Reshaping a minibinder against Helicobacter FabZ

The starting design is a 71-residue minibinder that lays two helices and their connecting loop against Helicobacter FabZ, a beta-hydroxyacyl-(acyl-carrier-protein) dehydratase of fatty acid synthesis. All structures here are computed, and each effect comes from comparing predicted interfaces rather than from measurement.

Target sequence: MTMDILEIQEYLENRYPFLMIDSILEGEAGKYMVARKNLSINEWYFVGHFPDNPLMPGALQLEAMFNTAALCVMTMPNMKGKKSVISRISNAVFHTSALPGDVLSVRADLLSYKRGVGECKASISCESKCISQVDLTLVIPQDLITLK

Starting binder: GEEFPVAAEMDPGRNKILEPIIERILYLAKALSDDNKDVYRSFLQWADSLIKHYGVKLSPSTRELYRALRQ

Predicted starting complex, target first:
Amino acid sequence: MTMDILEIQEYLENRYPFLMIDSILEGEAGKYMVARKNLSINEWYFVGHFPDNPLMPGALQLEAMFNTAALCVMTMPNMKGKKSVISRISNAVFHTSALPGDVLSVRADLLSYKRGVGECKASISCESKCISQVDLTLVIPQDLITLK
Amino acid sequence: GEEFPVAAEMDPGRNKILEPIIERILYLAKALSDDNKDVYRSFLQWADSLIKHYGVKLSPSTRELYRALRQ
């Protein structure tokens, strides 16, 4: 499946400045998503990160990976309108800098989803280079309380 | 908010934008497992730079979280 930003906004509650992905290039609900992030010199965080050396902050790379992982869950049947939150972040590695002008590929794979808890692997790449990677545990609070 | 002026004077509207960003950075740092100390420090350093550079006033709860994470 593909999604533009308006379609993404139908499934994710996140907005500026925490919605960090521009589109979905490919994916399958409940399995995986590949997002695109165009990294521009005009991004607000380059003002202070860092003077004369603009680098995308690792925290916002995590946010992009979280947005993509959340779409794996939120696109499943009967998930629209629910909220997803990060419960745990593990195995975070930042290999190479993400720079202005880069077109980032953000991949998330949903390994399991059980009773409101999702386990995901996510990564960012640019031109086949691994920029960063993480394991995420997501929680859908509404599914923790409500039995089907 | 696309560009924030460097060394800008205190602005309550700017604080409304930046405080949630700092709170999110701190939340992500708290969610990191113990095996990522360098990542943890990097996140706290960025939060520090935003607070200092823009003069952000944190809510009591965000300030408590910030202090706890920095020890």
């Amino acid at each position: 499946m593909t999604m533009d930003i308006l379609e993404i906004q139908e499934y994710l509650e996140n907005r500026y400045p925490f919605l960090m992905i521009d589109s979905i290039l490919e994916g399958e609900a409940g399995k995986y998503m590949v997002a695109r992030k165009n990294l521009s010199i005009n991004e607000w965080y380059f003002v202070g990160h860092f003077p004369d050396n603009p680098l995308m902050p690792g925290a916002l790379q995590l946010e992009a990976m979280f947005n993509t992982a959340a779409l794996c869950v939120m696109t499943m049947p009967n998930m629209k309108g629910k909220k997803s939150v990060i419960s745990r972040i593990s195995n975070a590695v930042f290999h190479t800098s993400a720079l202005p002008g880069d077109v980032l590929s953000v991949r998330a794979d949903l390994l399991s989803y059980k009773r409101g808890v999702g386990e995901c692997k996510a990564s960012i790449s640019c031109e086949s280079k691994c920029i960063s990677q993480v394991d995420l545990t997501l929680v859908i609070p509404q599914d923790l309380i409500t039995l089907k | 908010g696309e560009e924030f002026p460097v060394a800008a004077e205190m602005d309550p509207g700017r604080n409304k934008i930046l405080e949630p960003i700092i709170e999110r950075i701190l939340y992500l740092a708290k969610a990191l497992s113990d095996d990522n100390k360098d990542v943890y420090r990097s996140f706290l350093q960025w939060a520090d730079s935003l607070i200092k550079h823009y003069g952000v006033k944190l809510s009591p709860s965000t300030r408590e979280l910030y202090r706890a994470l920095r020890q």

On the binder's first helix, I21 rests on target P17, F18 and W44, and R24 forms a salt bridge with target E63. Binder A31 and S33 make backbone hydrogen bonds with I89 on a target strand. From the second helix, F43 covers target G58, A59, L62 and F94, with W46 alongside. Each step tries a set of replacements on the working design, the best binder so far.

Would I21V, R24L, A31W and W46I make binding weaker or stronger? Much weaker, most likely. The variant has no reliable pose. It trims binder side chains that touch target W44, removes the charge paired with target E63 and puts a bulky ring beside target I89, any of which could be responsible.

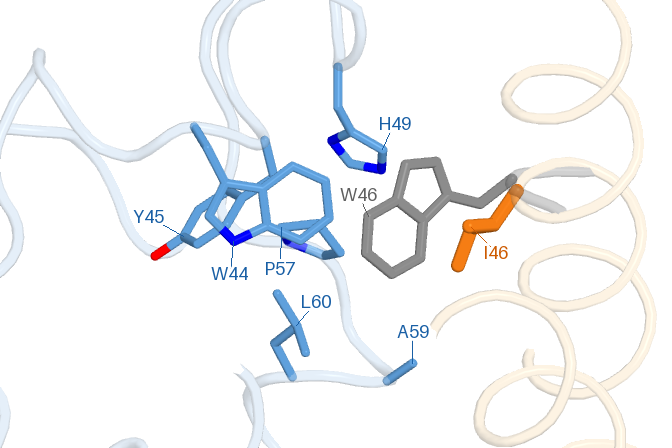
W46I near target W44, H49 and P57, overlaid on the earlier pose, with the old side chain gray, the new one orange and target residues blue. Each close-up shows one of several predicted models, with close polar atoms joined by dashes; the description keeps to bonds found in a majority of the models.

Would a variant with G1Y, E3Q, L28W and S33W bind less well? Yes, the prediction is weaker binding, with an uncertain pose. Binder G1 and E3 have no lasting contacts, but L28 sits against target A59 and I89, and S33 against the strand. Tryptophan may be too large in either place.

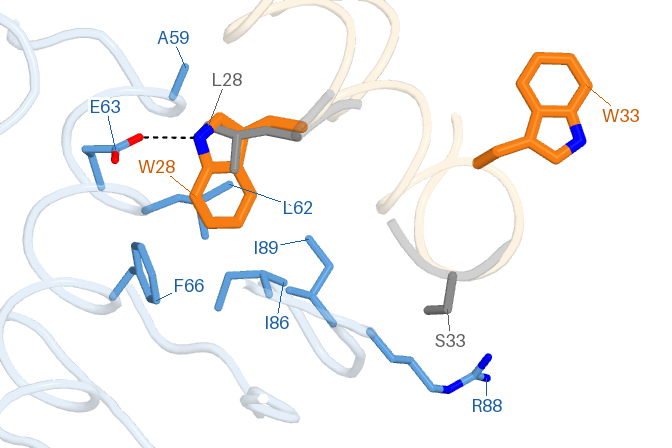
L28W and S33W near target A59, L62 and I89.

Could Y27A and A31F weaken the interaction? Yes, they likely do. Binder F31 keeps the backbone bond to target I89 and reaches target I86 and S87. But A27 gives up the tyrosine's packing and hydrogen bond at target I86, and binder W46 loses target Y45. The ring's added reach apparently falls short of making up for the other changes.

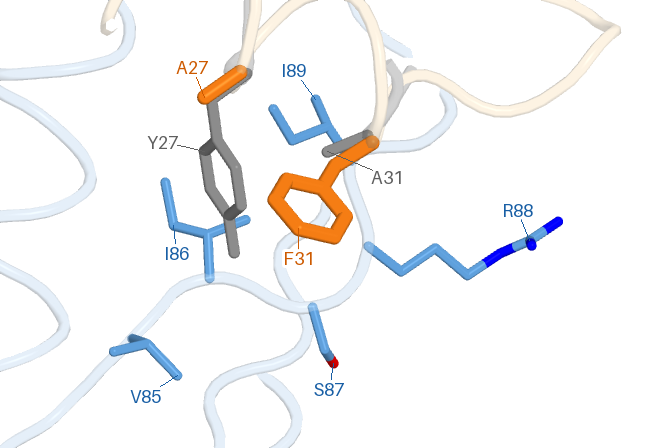
A31F and Y27A beside target I86, S87 and I89.

Do F4R and L32K loosen the binder's hold or tighten it? They most likely loosen it a great deal, and no dependable pose emerges. Binder F4 only grazes target V47, while loop residue L32 packs against target I89. Putting a charge on that greasy contact is the more plausible cause.

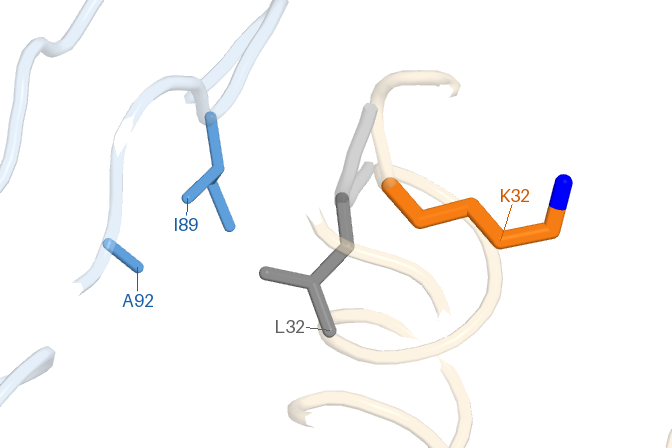
L32K near target I89 and A92.

Would F4L with L32E bind less well than the working design? Yes, it is expected to, and its pose is also unresolved. Neither charge has helped at binder position 32, which suggests target I89 prefers a hydrophobic neighbor, although position 4 changes both times.

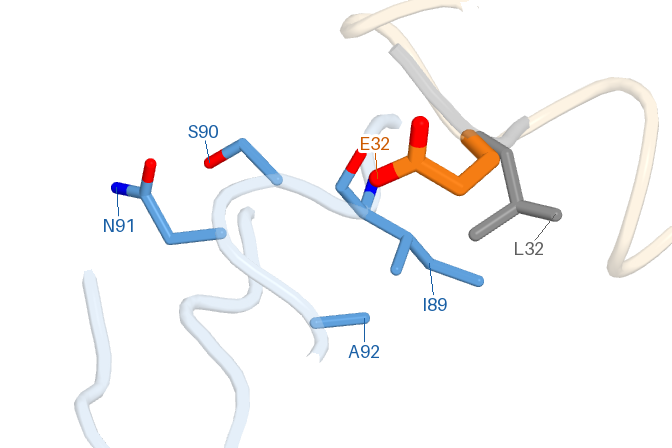
L32E near target I89, S90 and A92.

Could A31L, N36S, F43Y and L50I weaken binding? Yes, probably by a lot. Without a trustworthy pose, the cause stays open. Serine may be too short to copy binder N36's hydrogen bond to the target A92 backbone, and Y43 brings a hydroxyl to the nonpolar patch around target L62 and F94.

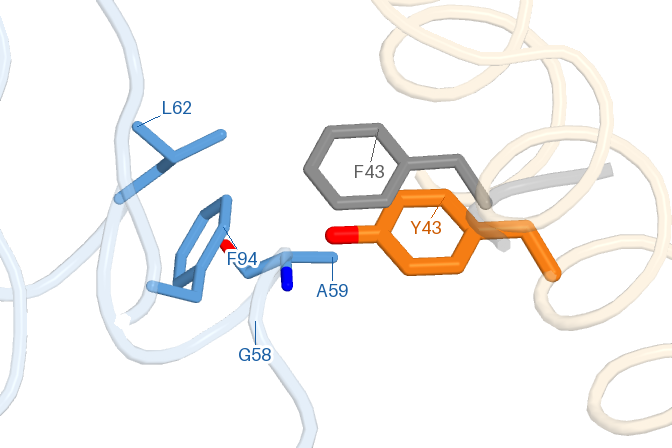
F43Y among target G58, A59, L62 and F94.

Would I21K and I25M give weaker binding or stronger? Far weaker, the prediction says, with no settled pose. Binder I25 only brushes target A59, but I21 nestles against target P17, F18 and W44. A charged lysine seems poorly suited to those rings.

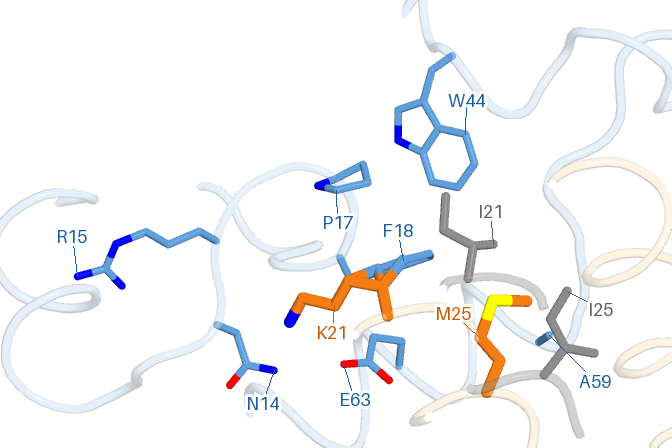
I21K and I25M near target P17, F18, W44 and A59.

Would the G1A and E2G variant bind less well? No, it should bind about as well. This tip of the binder has no stable contact with the target before or after. The working design is still the starting one.

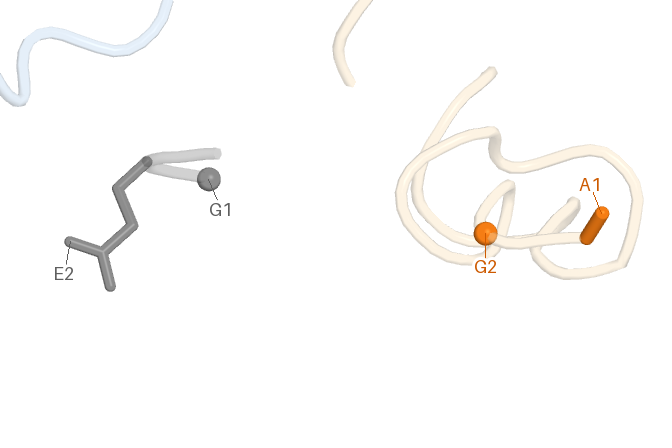
G1A and E2G, with the old binder overlaid on the new pose and no target residue close enough to draw.

Could Y27E and H53R weaken the interaction? Unlikely; they should strengthen it, and both enter the working design. Binder E27 loses the tyrosine's hold on target I86, so that contact appears dispensable. On the second helix, R53 packs against target G48, where histidine only skimmed target V47. Binder L18 and L50 also settle onto target W44, which may outweigh the contacts that binder F43 and W46 lose with target F94 and Y45.

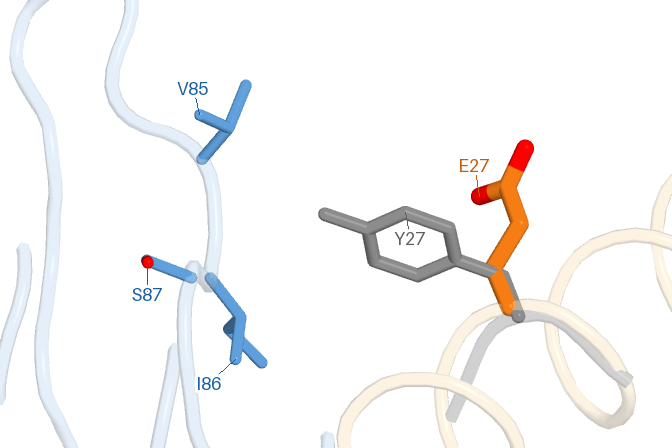
Y27E beside target V85, I86 and S87.

Do I21V, R24M, S33R and W46E make for a weaker binder or a stronger one? Weaker, most likely. Binder V21 keeps its partners, and E46 finds hydrogen bonds to the backbone of target G58 and A59. But M24 cannot form the salt bridge, R33 leaves the strand, and the pose shifts, pulling binder L28 and A31 off target I89. Those losses probably dominate.

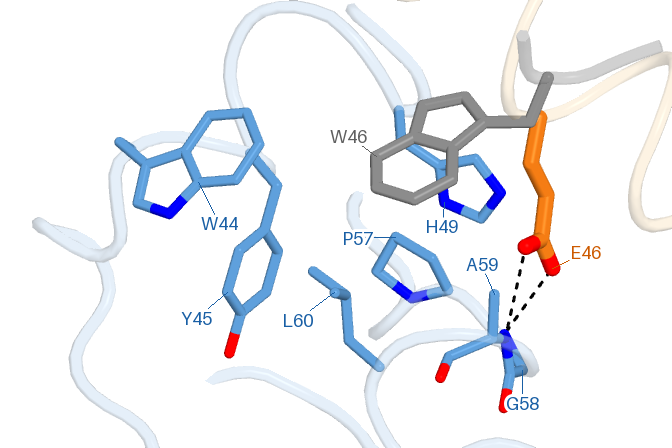
W46E near target H49, P57, G58 and A59.

Would F4W and V39L leave the design binding less well? Yes, much less well by prediction. Binder position 4 stays clear of the target, and L39 touches target F94 just as valine does. Binder L18 and L50 lose target W44, but the local contacts do not explain why.

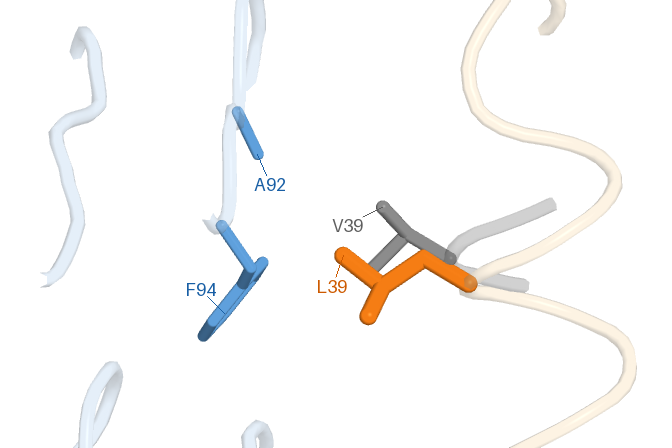
V39L beside target A92 and F94.

Could P5R, A31L, D35E and S42Q weaken binding? Probably not; they should strengthen it, and all are carried forward. Binder L31 retains the backbone bond to target I89 while spreading onto target I86 and S87. The longer E35 reaches the backbone of target N91, and binder S33 adds a hydrogen bond to target I89. Binder Q42 makes only glancing contact and R5 nothing steady. A firmer hold on the strand is a reasonable reading, though no single replacement can take the credit.

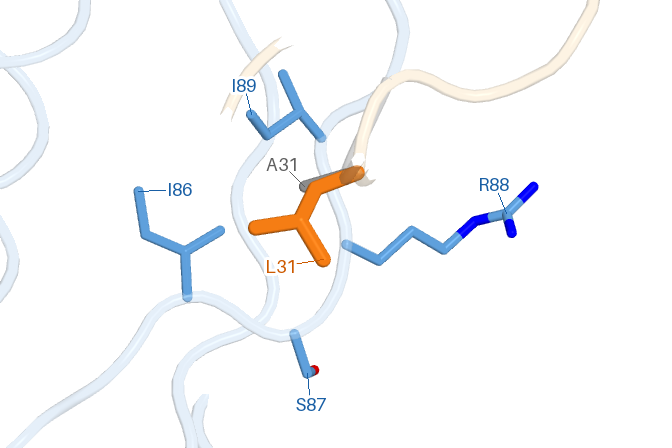
A31L along target I86, S87, R88 and I89.

Is the R24A and L32Y variant predicted to be a weaker binder or a stronger one? Far weaker, most likely, and the pose becomes unreliable. Alanine can neither pair with target E63 nor match arginine's reach to target F18, while tyrosine may fit poorly where binder L32 meets target I89.

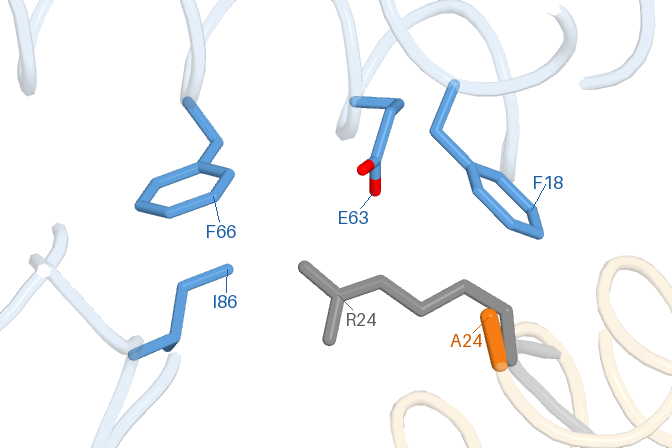
R24A near target F18 and E63, overlaid on the earlier pose.

Would the P20G and W46E variant bind less well? No, it is predicted to bind better, and it becomes the working design. Binder G20 keeps only a light touch on target F18. Binder E46 gives up tryptophan's packing on target W44, A59 and L60, stays against target H49 and P57, and hydrogen bonds to the backbone of target G58 and A59. Those residues begin a helix, where free backbone NH groups often welcome a carboxylate. Binder R53 also gains target P51, and Y54 bonds to the target W44 backbone. W46E appeared earlier in a variant predicted to be weaker, so its companions seem to matter.

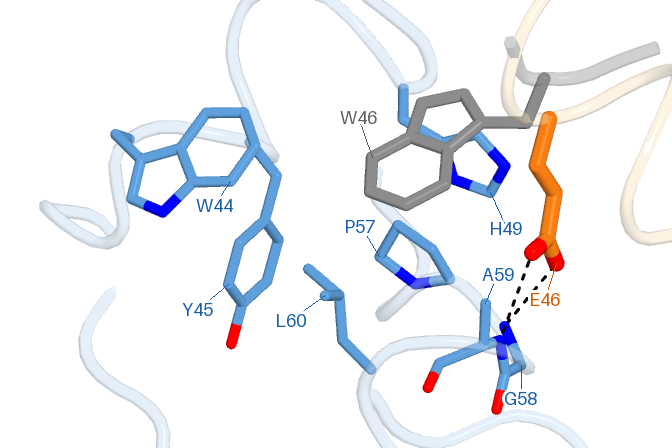
W46E beside target W44, H49, P57, G58 and A59.

Could I25A, L31F, R53N and Y54F weaken the interaction? Yes, and likely by a wide margin. Binder F31 and N53 keep their predecessors' contacts and even add to them. However, A25 nearly lets go of target A59, and F54 lacks the hydroxyl that bonds to the backbone of target W44 and G48. Those losses offer a plausible explanation.

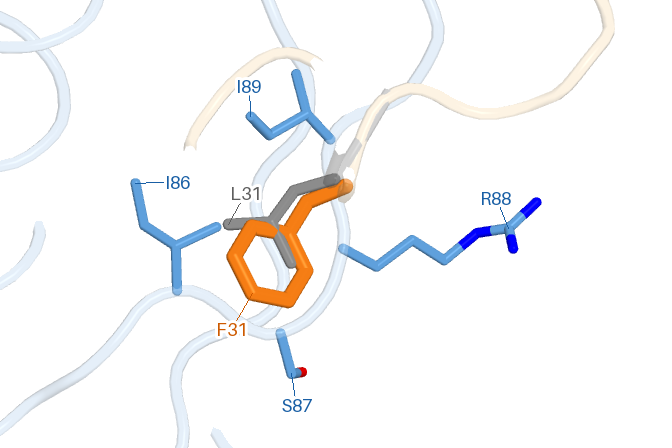
L31F along target I86, S87, R88 and I89.

Do L32R and Q42M weaken binding or strengthen it? They most likely weaken it sharply. Binder M42 gains packing on target F94, but R32 hardly reaches target I89. Binder L28 loses that residue too, and the backbone bonds from binder L31 and S33 disappear. Leucine at position 32 may be what holds the loop against the strand.

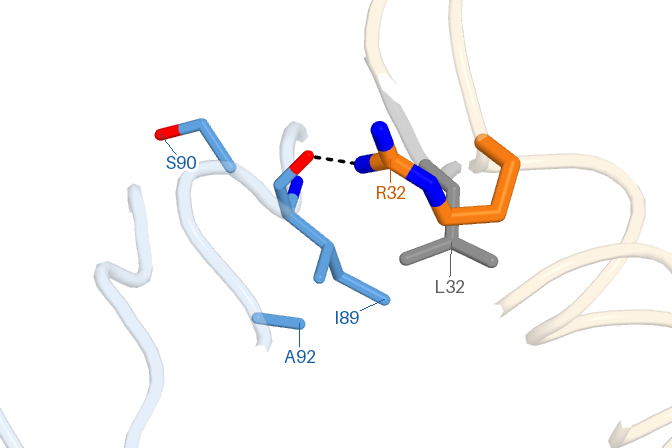
L32R near target I89, S90 and A92.

Would R24K with E35I bind less well than the working design? Yes, it is modelled as much weaker. Binder K24 preserves both the packing and the salt bridge to target E63. Isoleucine, though, cannot supply binder E35's hydrogen bond to target N91, and binder L31 loses its backbone bond to target I89. The strand contacts are the likelier trouble, but lysine is not cleared.

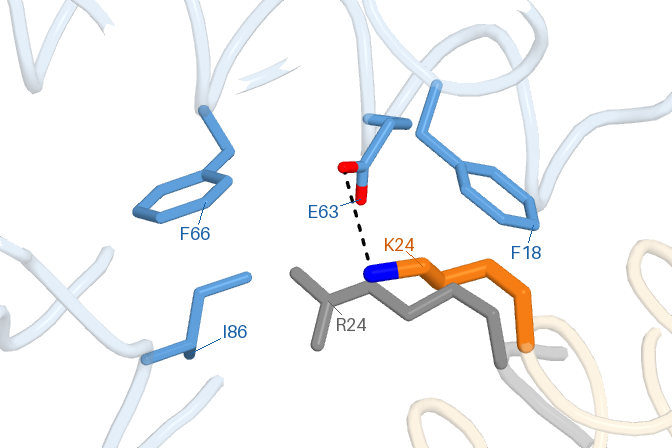
R24K near target F18, E63 and F66.

The best design overall carries P5R, P20G, Y27E, A31L, D35E, S42Q, W46E and H53R. It has a confidently modelled interface and is predicted to bind far better than the starting design.

Final binder: GEEFRVAAEMDPGRNKILEGIIERILELAKLLSDENKDVYRQFLQEADSLIKRYGVKLSPSTRELYRALRQ

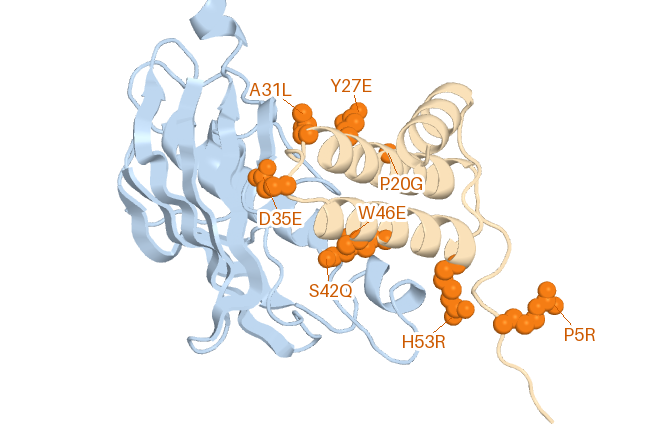
The final complex, with the target pale blue, the binder pale orange and side chains that differ from the start as orange spheres.

The predictions favor a binder that holds the target strand around I89. That means leucines at binder positions 28, 31 and 32, backbone pairing from positions 31 and 33, and polar side chains such as E35 and N36 to reach the backbone of target N91 and A92. They also favor hydrophobic cover, with binder L18, I21 and L50 on target W44, I25 on target A59, and V39 and F43 on target F94.

Around that core, the favored polar partners are binder R24 for target E63, E46 for the backbone of target G58 and A59, and Y54 for the backbone of target W44 and G48, with R53 lying against target G48 and P51. The predictions argue against charge at binder positions 21 and 32, aromatic rings at 31, large side chains at 33, and giving up R24 or the Y54 hydroxyl. Every step changes several residues together, so these preferences remain inferences about each position.